The target is a JAB domain-containing protein from Anaerovibrio.

Target sequence: MTLFDNYGDIEERPKLKRINTYRLKMVKEATNLYSTNTVRCPADAADIMTKFYEEADREILSVILLNVKNKVIGINEVSVGSLTASVMHPREIFKCAILGNAAAIMLAHNHPSGDTSPSREDIEITKIIKDAGKLMDIPLIDHIIIGDNQYTSLKEHGYI

Starting binder sequence: DDDDEIFDAIDEILDAMFDLFIEEISPGSRNDDDGRDDFRANIRRLLRRVNSAIDRPENPSSDDDDDEEIDIILDILRFLKRILRKLLRR

All structures and binding outcomes here are computational estimates, and none has been measured.

## Trial 1: I10E/L80W

I10E/L80W is predicted to weaken binding. In the starting design, our baseline, Ile10 has no steady target contact and Leu80 only grazes target Ile98. The variant has no reliable pose. Added charge or bulk could disturb the binder's own packing, but the contacts leave the cause open.

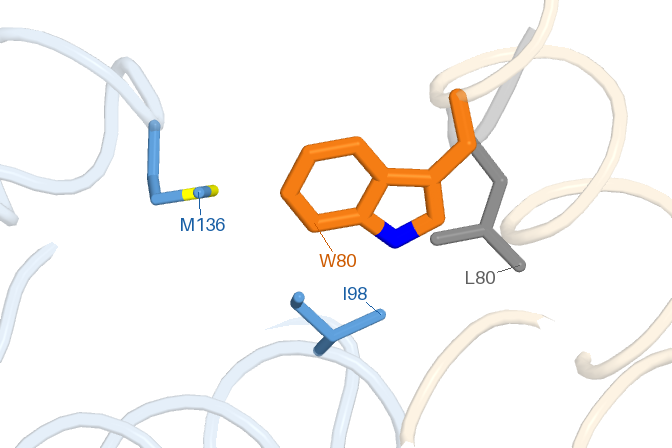
L80W is overlaid on the baseline pose near target Ile98 and Met136, with the old side chain gray, the new one orange and target residues blue. Only one of the repeated predictions is pictured each time, with dashes for its possible hydrogen bonds; only those that persist from model to model count as bonds in the text.

## Trial 2: F18E/F21A

With F18E/F21A, predicted affinity decreases. On the binder's first helix, Phe18 lies against target Arg91, Phe94 and Met136, and Phe21 against Ala132 and Leu135. Removing both rings probably strips away useful nonpolar surface, and the variant cannot be placed confidently.

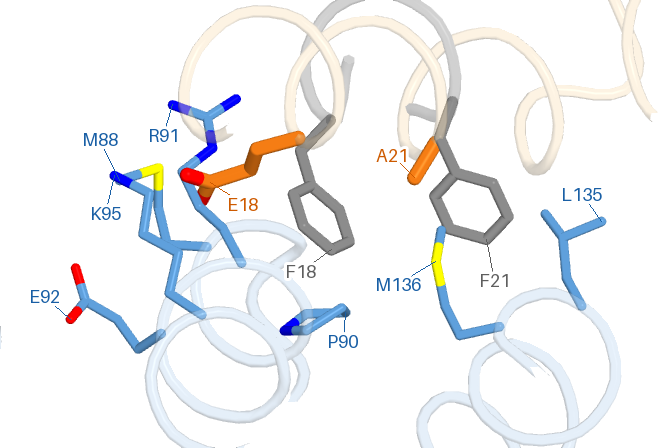
F18E/F21A is overlaid on the baseline pose near target Arg91, Leu135 and Met136.

## Trial 3: D19T/L80E

The predicted effect of D19T/L80E is negative. Threonine cannot reproduce the salt bridge from binder Asp19 to target Arg91, while glutamate brings charge near the target's nonpolar Ile98. Either could be costly, and the new pose is uncertain.

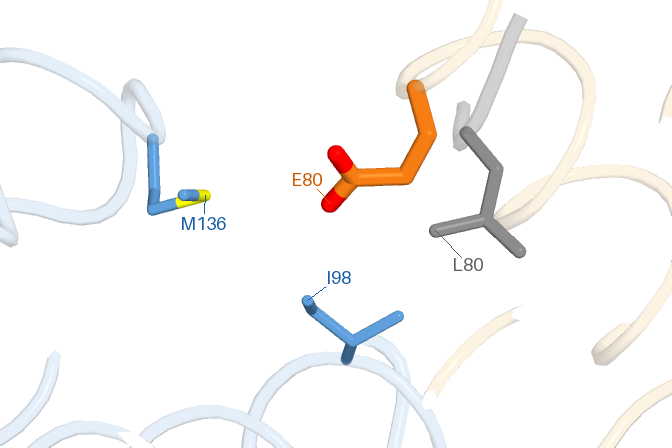
L80E is overlaid on the baseline pose beside target Ile98 and Met136.

## Trial 4: I22A/F79R

I22A/F79R is predicted to destabilize the complex. Binder Ile22 has no steady contact, whereas Phe79, on the third helix, rests on target Ile98 and Ile138. No dependable pose emerges, so the loss cannot be assigned to either mutation.

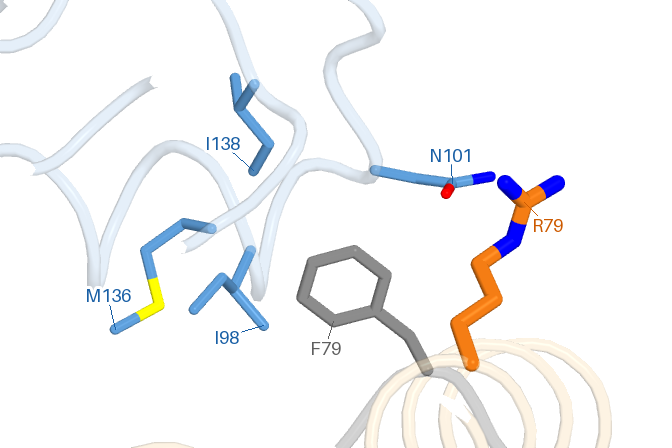
F79R is overlaid on the baseline pose near target Ile98, Met136 and Ile138.

## Trial 5: F21Y/D75S

F21Y/D75S is predicted to strengthen binding and becomes the baseline. Binder Tyr21 keeps the ring's packing against target Ala132 and Leu135, while position 75 makes no steady contact before or after. The pose shifts, bringing binder Ile83 and Lys86 against Leu135 as Arg90 leaves it. This reseating may explain the gain, though neither mutation is isolated.

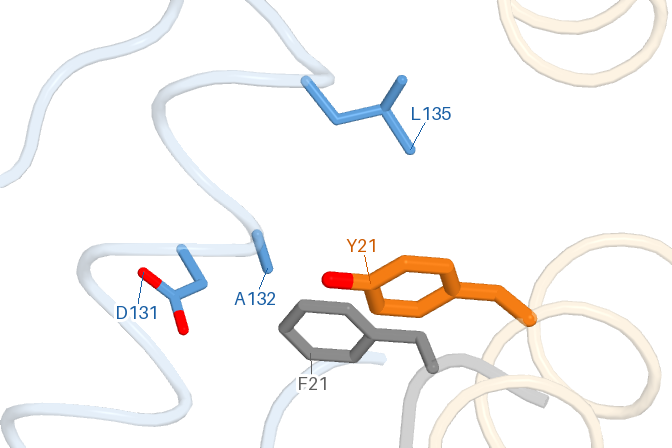
F21Y is shown with target Asp131, Ala132 and Leu135.

## Trial 6: F7W/I83M

Predicted affinity decreases sharply with F7W/I83M. In the baseline, Phe7 sits against target Tyr22, Arg23 and Leu24, and Ile83 against Leu135 and Met136. Both replacements are hydrophobic, so shape may be the problem, but the variant's placement is too uncertain to tell.

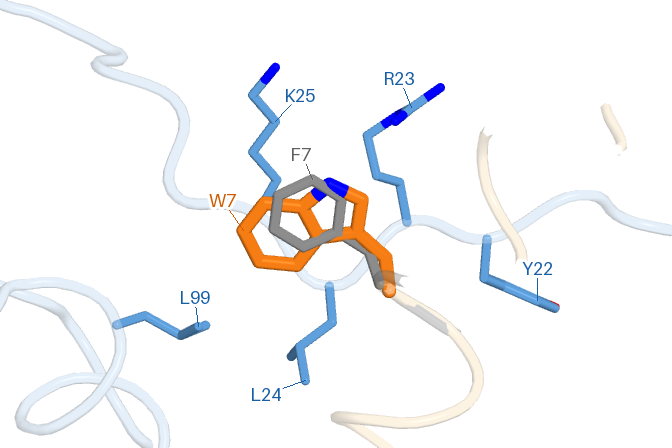
F7W is shown with target Tyr22, Arg23 and Leu24.

## Trial 7: F7W/F18L

F7W/F18L is predicted to be very damaging. Besides enlarging binder Phe7, it trims Phe18, which touches target Pro90, Arg91, Phe94 and Met136. No trustworthy pose results. The recurrence of F7W in large losses suggests that tryptophan fits poorly, without proving it.

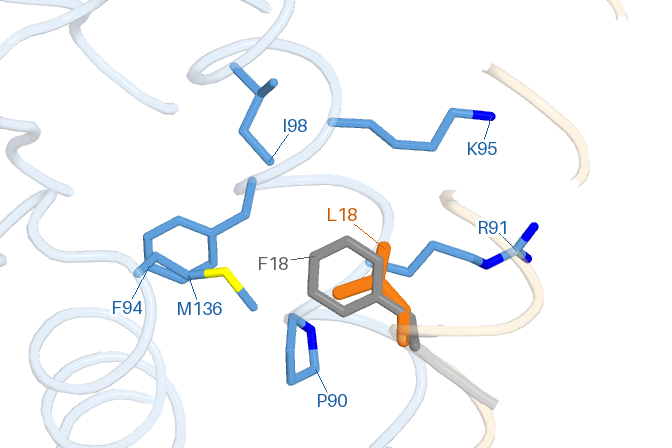
F18L is overlaid on the baseline pose near target Pro90, Arg91, Phe94 and Met136.

## Trial 8: D11S/F18L

For D11S/F18L, the predicted effect is negative. Serine removes the charge that pairs binder Asp11 with target Lys95, and leucine again replaces the ring at 18. With the pose unresolved, their contributions cannot be separated.

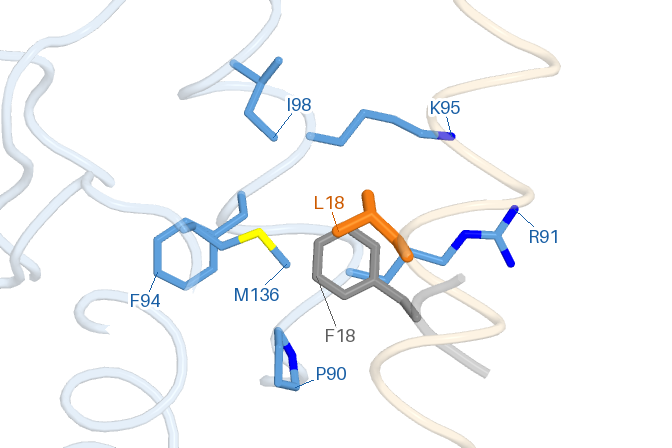
F18L is shown with target Arg91, Phe94, Lys95 and Met136.

## Trial 9: D11A/I73T

D11A/I73T is predicted to be tolerated, with no clear gain, so the baseline stays. The pose shifts, and the binder loses both Asp11's salt bridge to target Lys95 and Ile73's packing on target Tyr22. Neither seems essential; exposed salt bridges often add little because water competes for the charges.

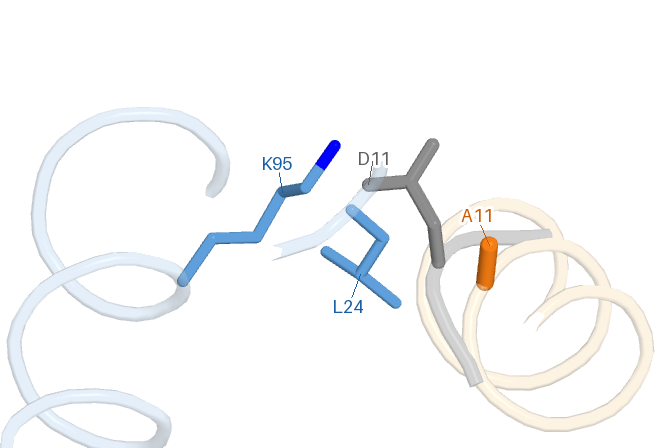
D11A is shown with target Leu24 and Lys95.

## Trial 10: I72T/F79R

I72T/F79R is predicted to stabilize the complex greatly and is carried forward. Binder Phe79 lay against target Ile98 and Met136. Arg79 packs against Ile98 and Ile138 and hydrogen-bonds to the backbone of Ala102, Met136 and Asp137. Arginine plausibly suits this spot because its stem covers nonpolar surface while its tip reaches backbone carbonyls.

Binder Thr72 brushes target Asn101, where Ile72 had no steady contact. As the pose shifts, binder Ser75 hydrogen-bonds to Asn101, Ile22 meets target Met88 and Ile25 meets Val87, while Phe7 leaves target Leu24 and Leu14 leaves Lys95. F79R also featured in trial 4's predicted loss, so its value apparently depends on the surrounding sequence.

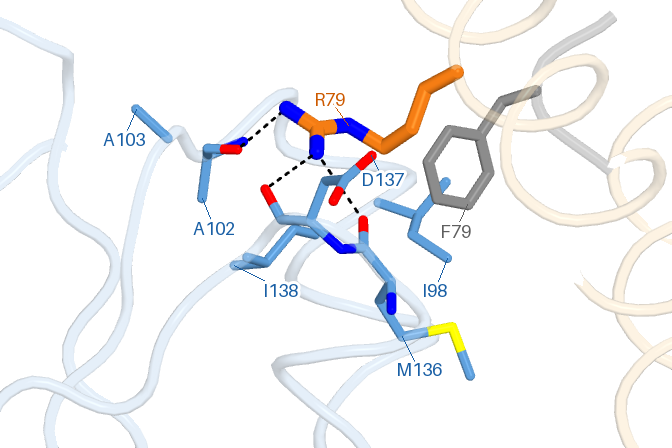
F79R is shown with target Ile98, Ala102, Met136, Asp137 and Ile138.

## Trial 11: F18L/P57V

Predicted affinity increases with F18L/P57V, making this the new baseline. Binder Leu18 retains target Arg91 and Lys95 but gives up the ring's contacts with Pro90, Phe94 and Met136. Binder Leu14 regains Lys95 and Ile22 reaches Pro90, while Met17 loses its packing on Met136.

Position 57 has no steady contact either way, but replacing proline may steady the second helix. F18L accompanied predicted losses in trials 7 and 8, so the gain could reflect P57V or the changed baseline.

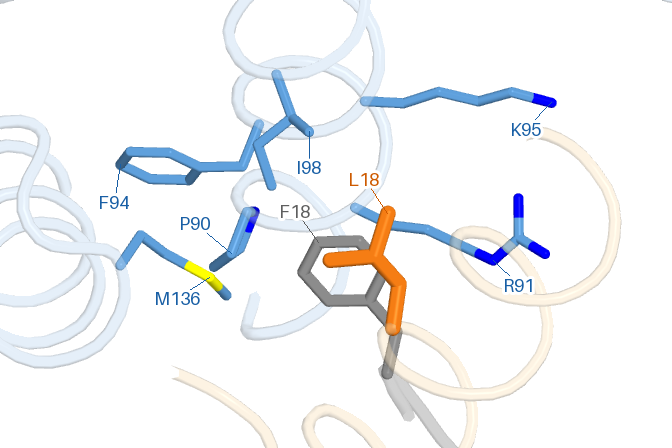
F18L is shown with target Pro90, Arg91, Phe94, Lys95 and Met136.

## Trial 12: D8A/D11E

D8A/D11E leaves predicted affinity about the same and is not kept. Binder Ala8 loses the salt bridge to target Arg23, but Asp4 takes it over. The longer Glu11 preserves the bridge to target Lys95 and also touches Leu24. Nearby acids seem able to cover for one another.

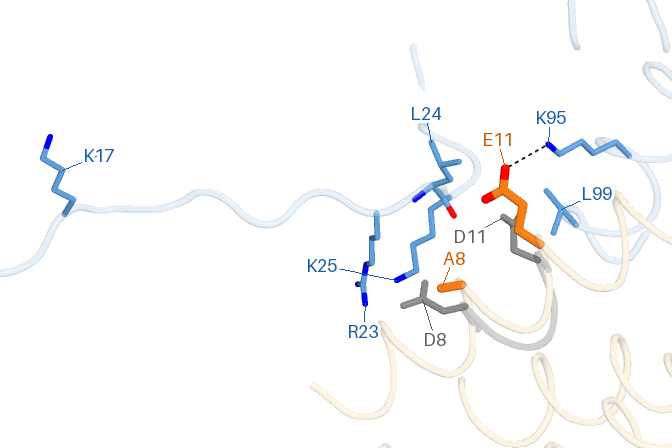
D8A/D11E is shown with target Arg23, Leu24 and Lys95.

## Trial 13: E12N/L14Y

E12N/L14Y is predicted to weaken binding greatly. Binder position 12 has no steady contact in either form. Leu14 nestles against target Lys95, Ile98 and Leu99; Tyr14 loses Leu99, reaches Arg91 and Phe94, and hydrogen-bonds to the backbone of Arg91 and Lys95.

Meanwhile, binder Leu18 trades Lys95 for Pro90 and Met136, Tyr21 loses Met136, and Ile22 loses Pro90. The larger ring may unsettle its neighbors, a reminder that new hydrogen bonds need not improve a design.

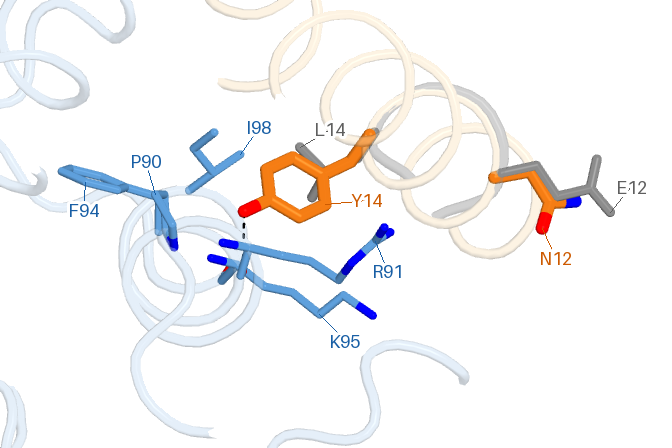
E12N/L14Y is shown near target Arg91, Phe94, Lys95 and Ile98, with the old binder overlaid on the new pose.

## Trial 14: D3A/M17E

The predicted effect of D3A/M17E is strongly negative. Binder Asp3, in a loop, has no steady contact, and Met17 only skims target Ile98 and Met136. The variant's pose is unreliable, but a charge beside that hydrophobic patch could be costly even where the original contact is light.

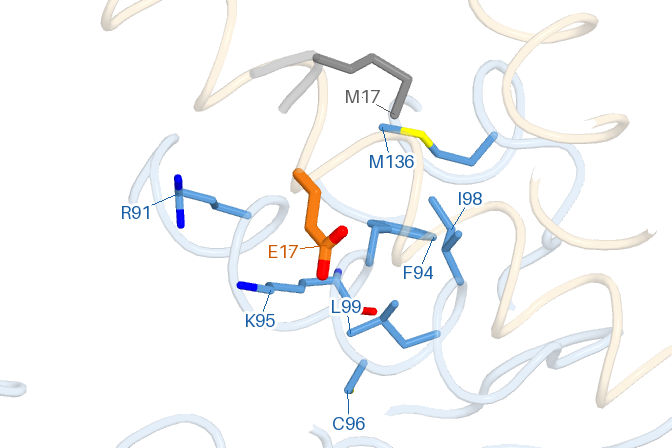
M17E is overlaid on the baseline pose near target Phe94, Ile98 and Met136.

## Trial 15: L18E/I22F

L18E/I22F is predicted to destabilize the complex severely. Binder Leu18 lies along target Arg91 and Lys95, and Ile22 fits against Met88, Pro90 and Arg91. No convincing pose remains. Despite the nearby positive charges, position 18 probably needs nonpolar packing, as trial 2 also suggests, though Phe22 could be crowding its site too.

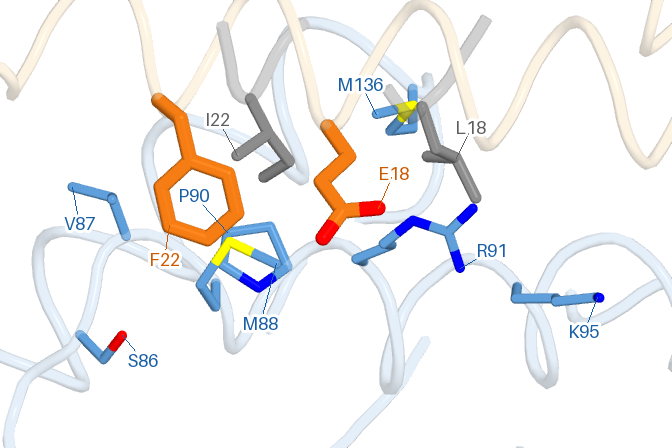
L18E/I22F is overlaid on the baseline pose near target Met88, Pro90, Arg91 and Lys95.

## Trial 16: I22T/R79A

With I22T/R79A, predicted affinity decreases steeply, and the binder's placement becomes doubtful. Threonine offers less nonpolar surface to target Met88 and Pro90. Alanine can reproduce neither Arg79's hydrogen bond to the target's Ala102 backbone nor its reach to Ile138. Both contacting helices probably lose support.

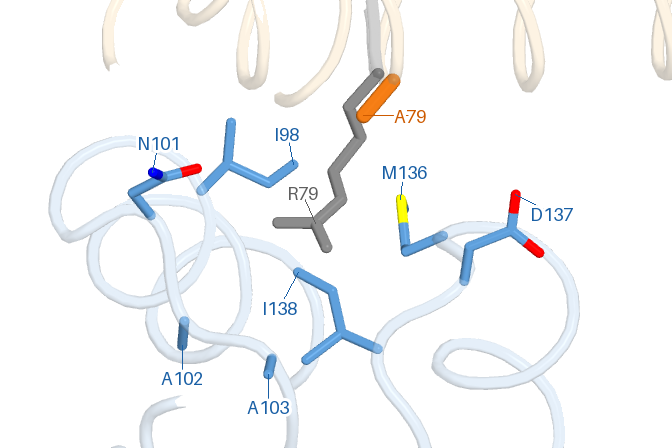
R79A is overlaid on the baseline pose near target Ala102 and Ile138.

## Trial 17: D11N/E12Q

D11N/E12Q is predicted to be tolerated without improvement, and the baseline stands. Binder Asn11 exchanges the salt bridge to target Lys95 for contact with target Tyr22. Position 12 still lacks a steady contact, and binder Met17 regains Met136. As in trial 9, the charge at 11 looks dispensable.

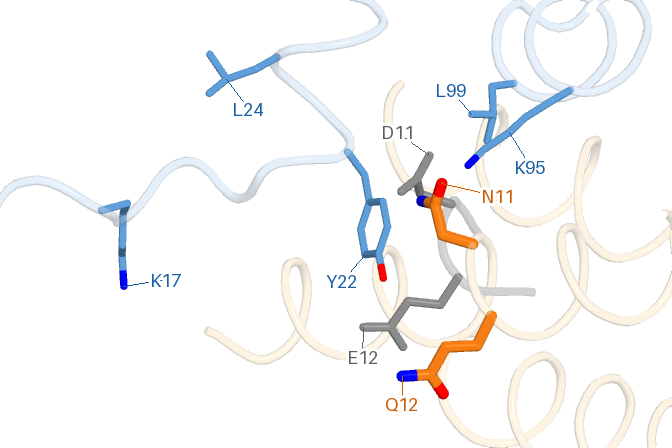
D11N/E12Q is shown with target Tyr22, Leu24 and Lys95.

## Trial 18: D2Y/L18V

D2Y/L18V is predicted to be highly damaging. Binder position 2 has no steady contact before or after, while Val18 keeps target Arg91 but loses Lys95. The pose shifts: binder Leu80 gains Ile98, but Leu14 loses Leu99, and Ile22 loses Met88 and Arg91. Valine, shorter and less helix-friendly than leucine, may seat the first helix poorly.

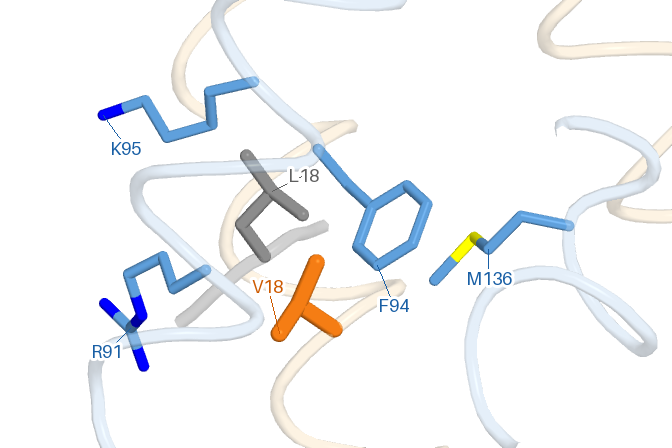
L18V is shown with target Arg91, Phe94, Lys95 and Met136.

## The resulting design

The best design comes from trial 11 and carries F18L/F21Y/P57V/I72T/D75S/F79R. Its interface is confidently modelled, and it is predicted to bind far better than the start.

Final binder sequence: DDDDEIFDAIDEILDAMLDLYIEEISPGSRNDDDGRDDFRANIRRLLRRVNSAIDRVENPSSDDDDDEEIDTILSILRRLKRILRKLLRR

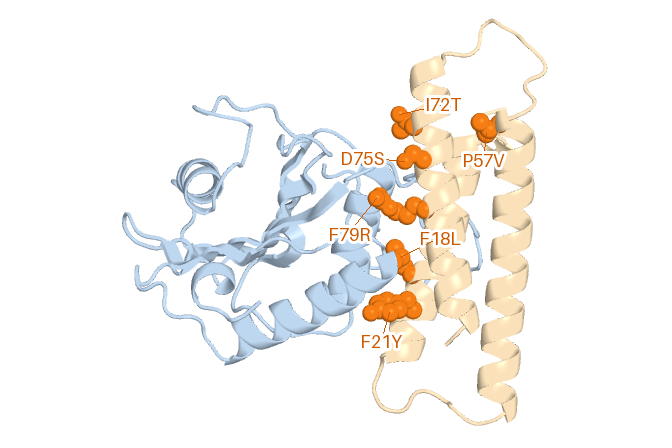
The final complex shows the target in pale blue, the binder in pale orange and the side chains that differ from the start as orange spheres.

## What this target wants

The predictions favor a hydrophobic face on the binder's first helix. Leu14 covers target Lys95, Ile98 and Leu99; Leu18 lies along Arg91 and Lys95; Tyr21 spans Pro90, Ala132, Leu135 and Met136; and Ile22 and Ile25 cover Met88 and Val87. Binder Asp15 and Asp19 supply flanking salt bridges to target Arg91, while the acids at 8 and 11 appear replaceable.

On the third helix, the models favor Arg79 bonding to the target's Ala102 backbone and Ser75 bonding to Asn101. Binder Ile83 and Leu87 supply nonpolar packing around target Leu135, and Lys86 pairs with Asp137.

The predictions argue against glutamate at binder positions 17, 18 or 80, larger rings at 7 or 14, valine at 18, and smaller or bulkier replacements for Ile22. Each was tried alongside another mutation, so these cautions remain inferences.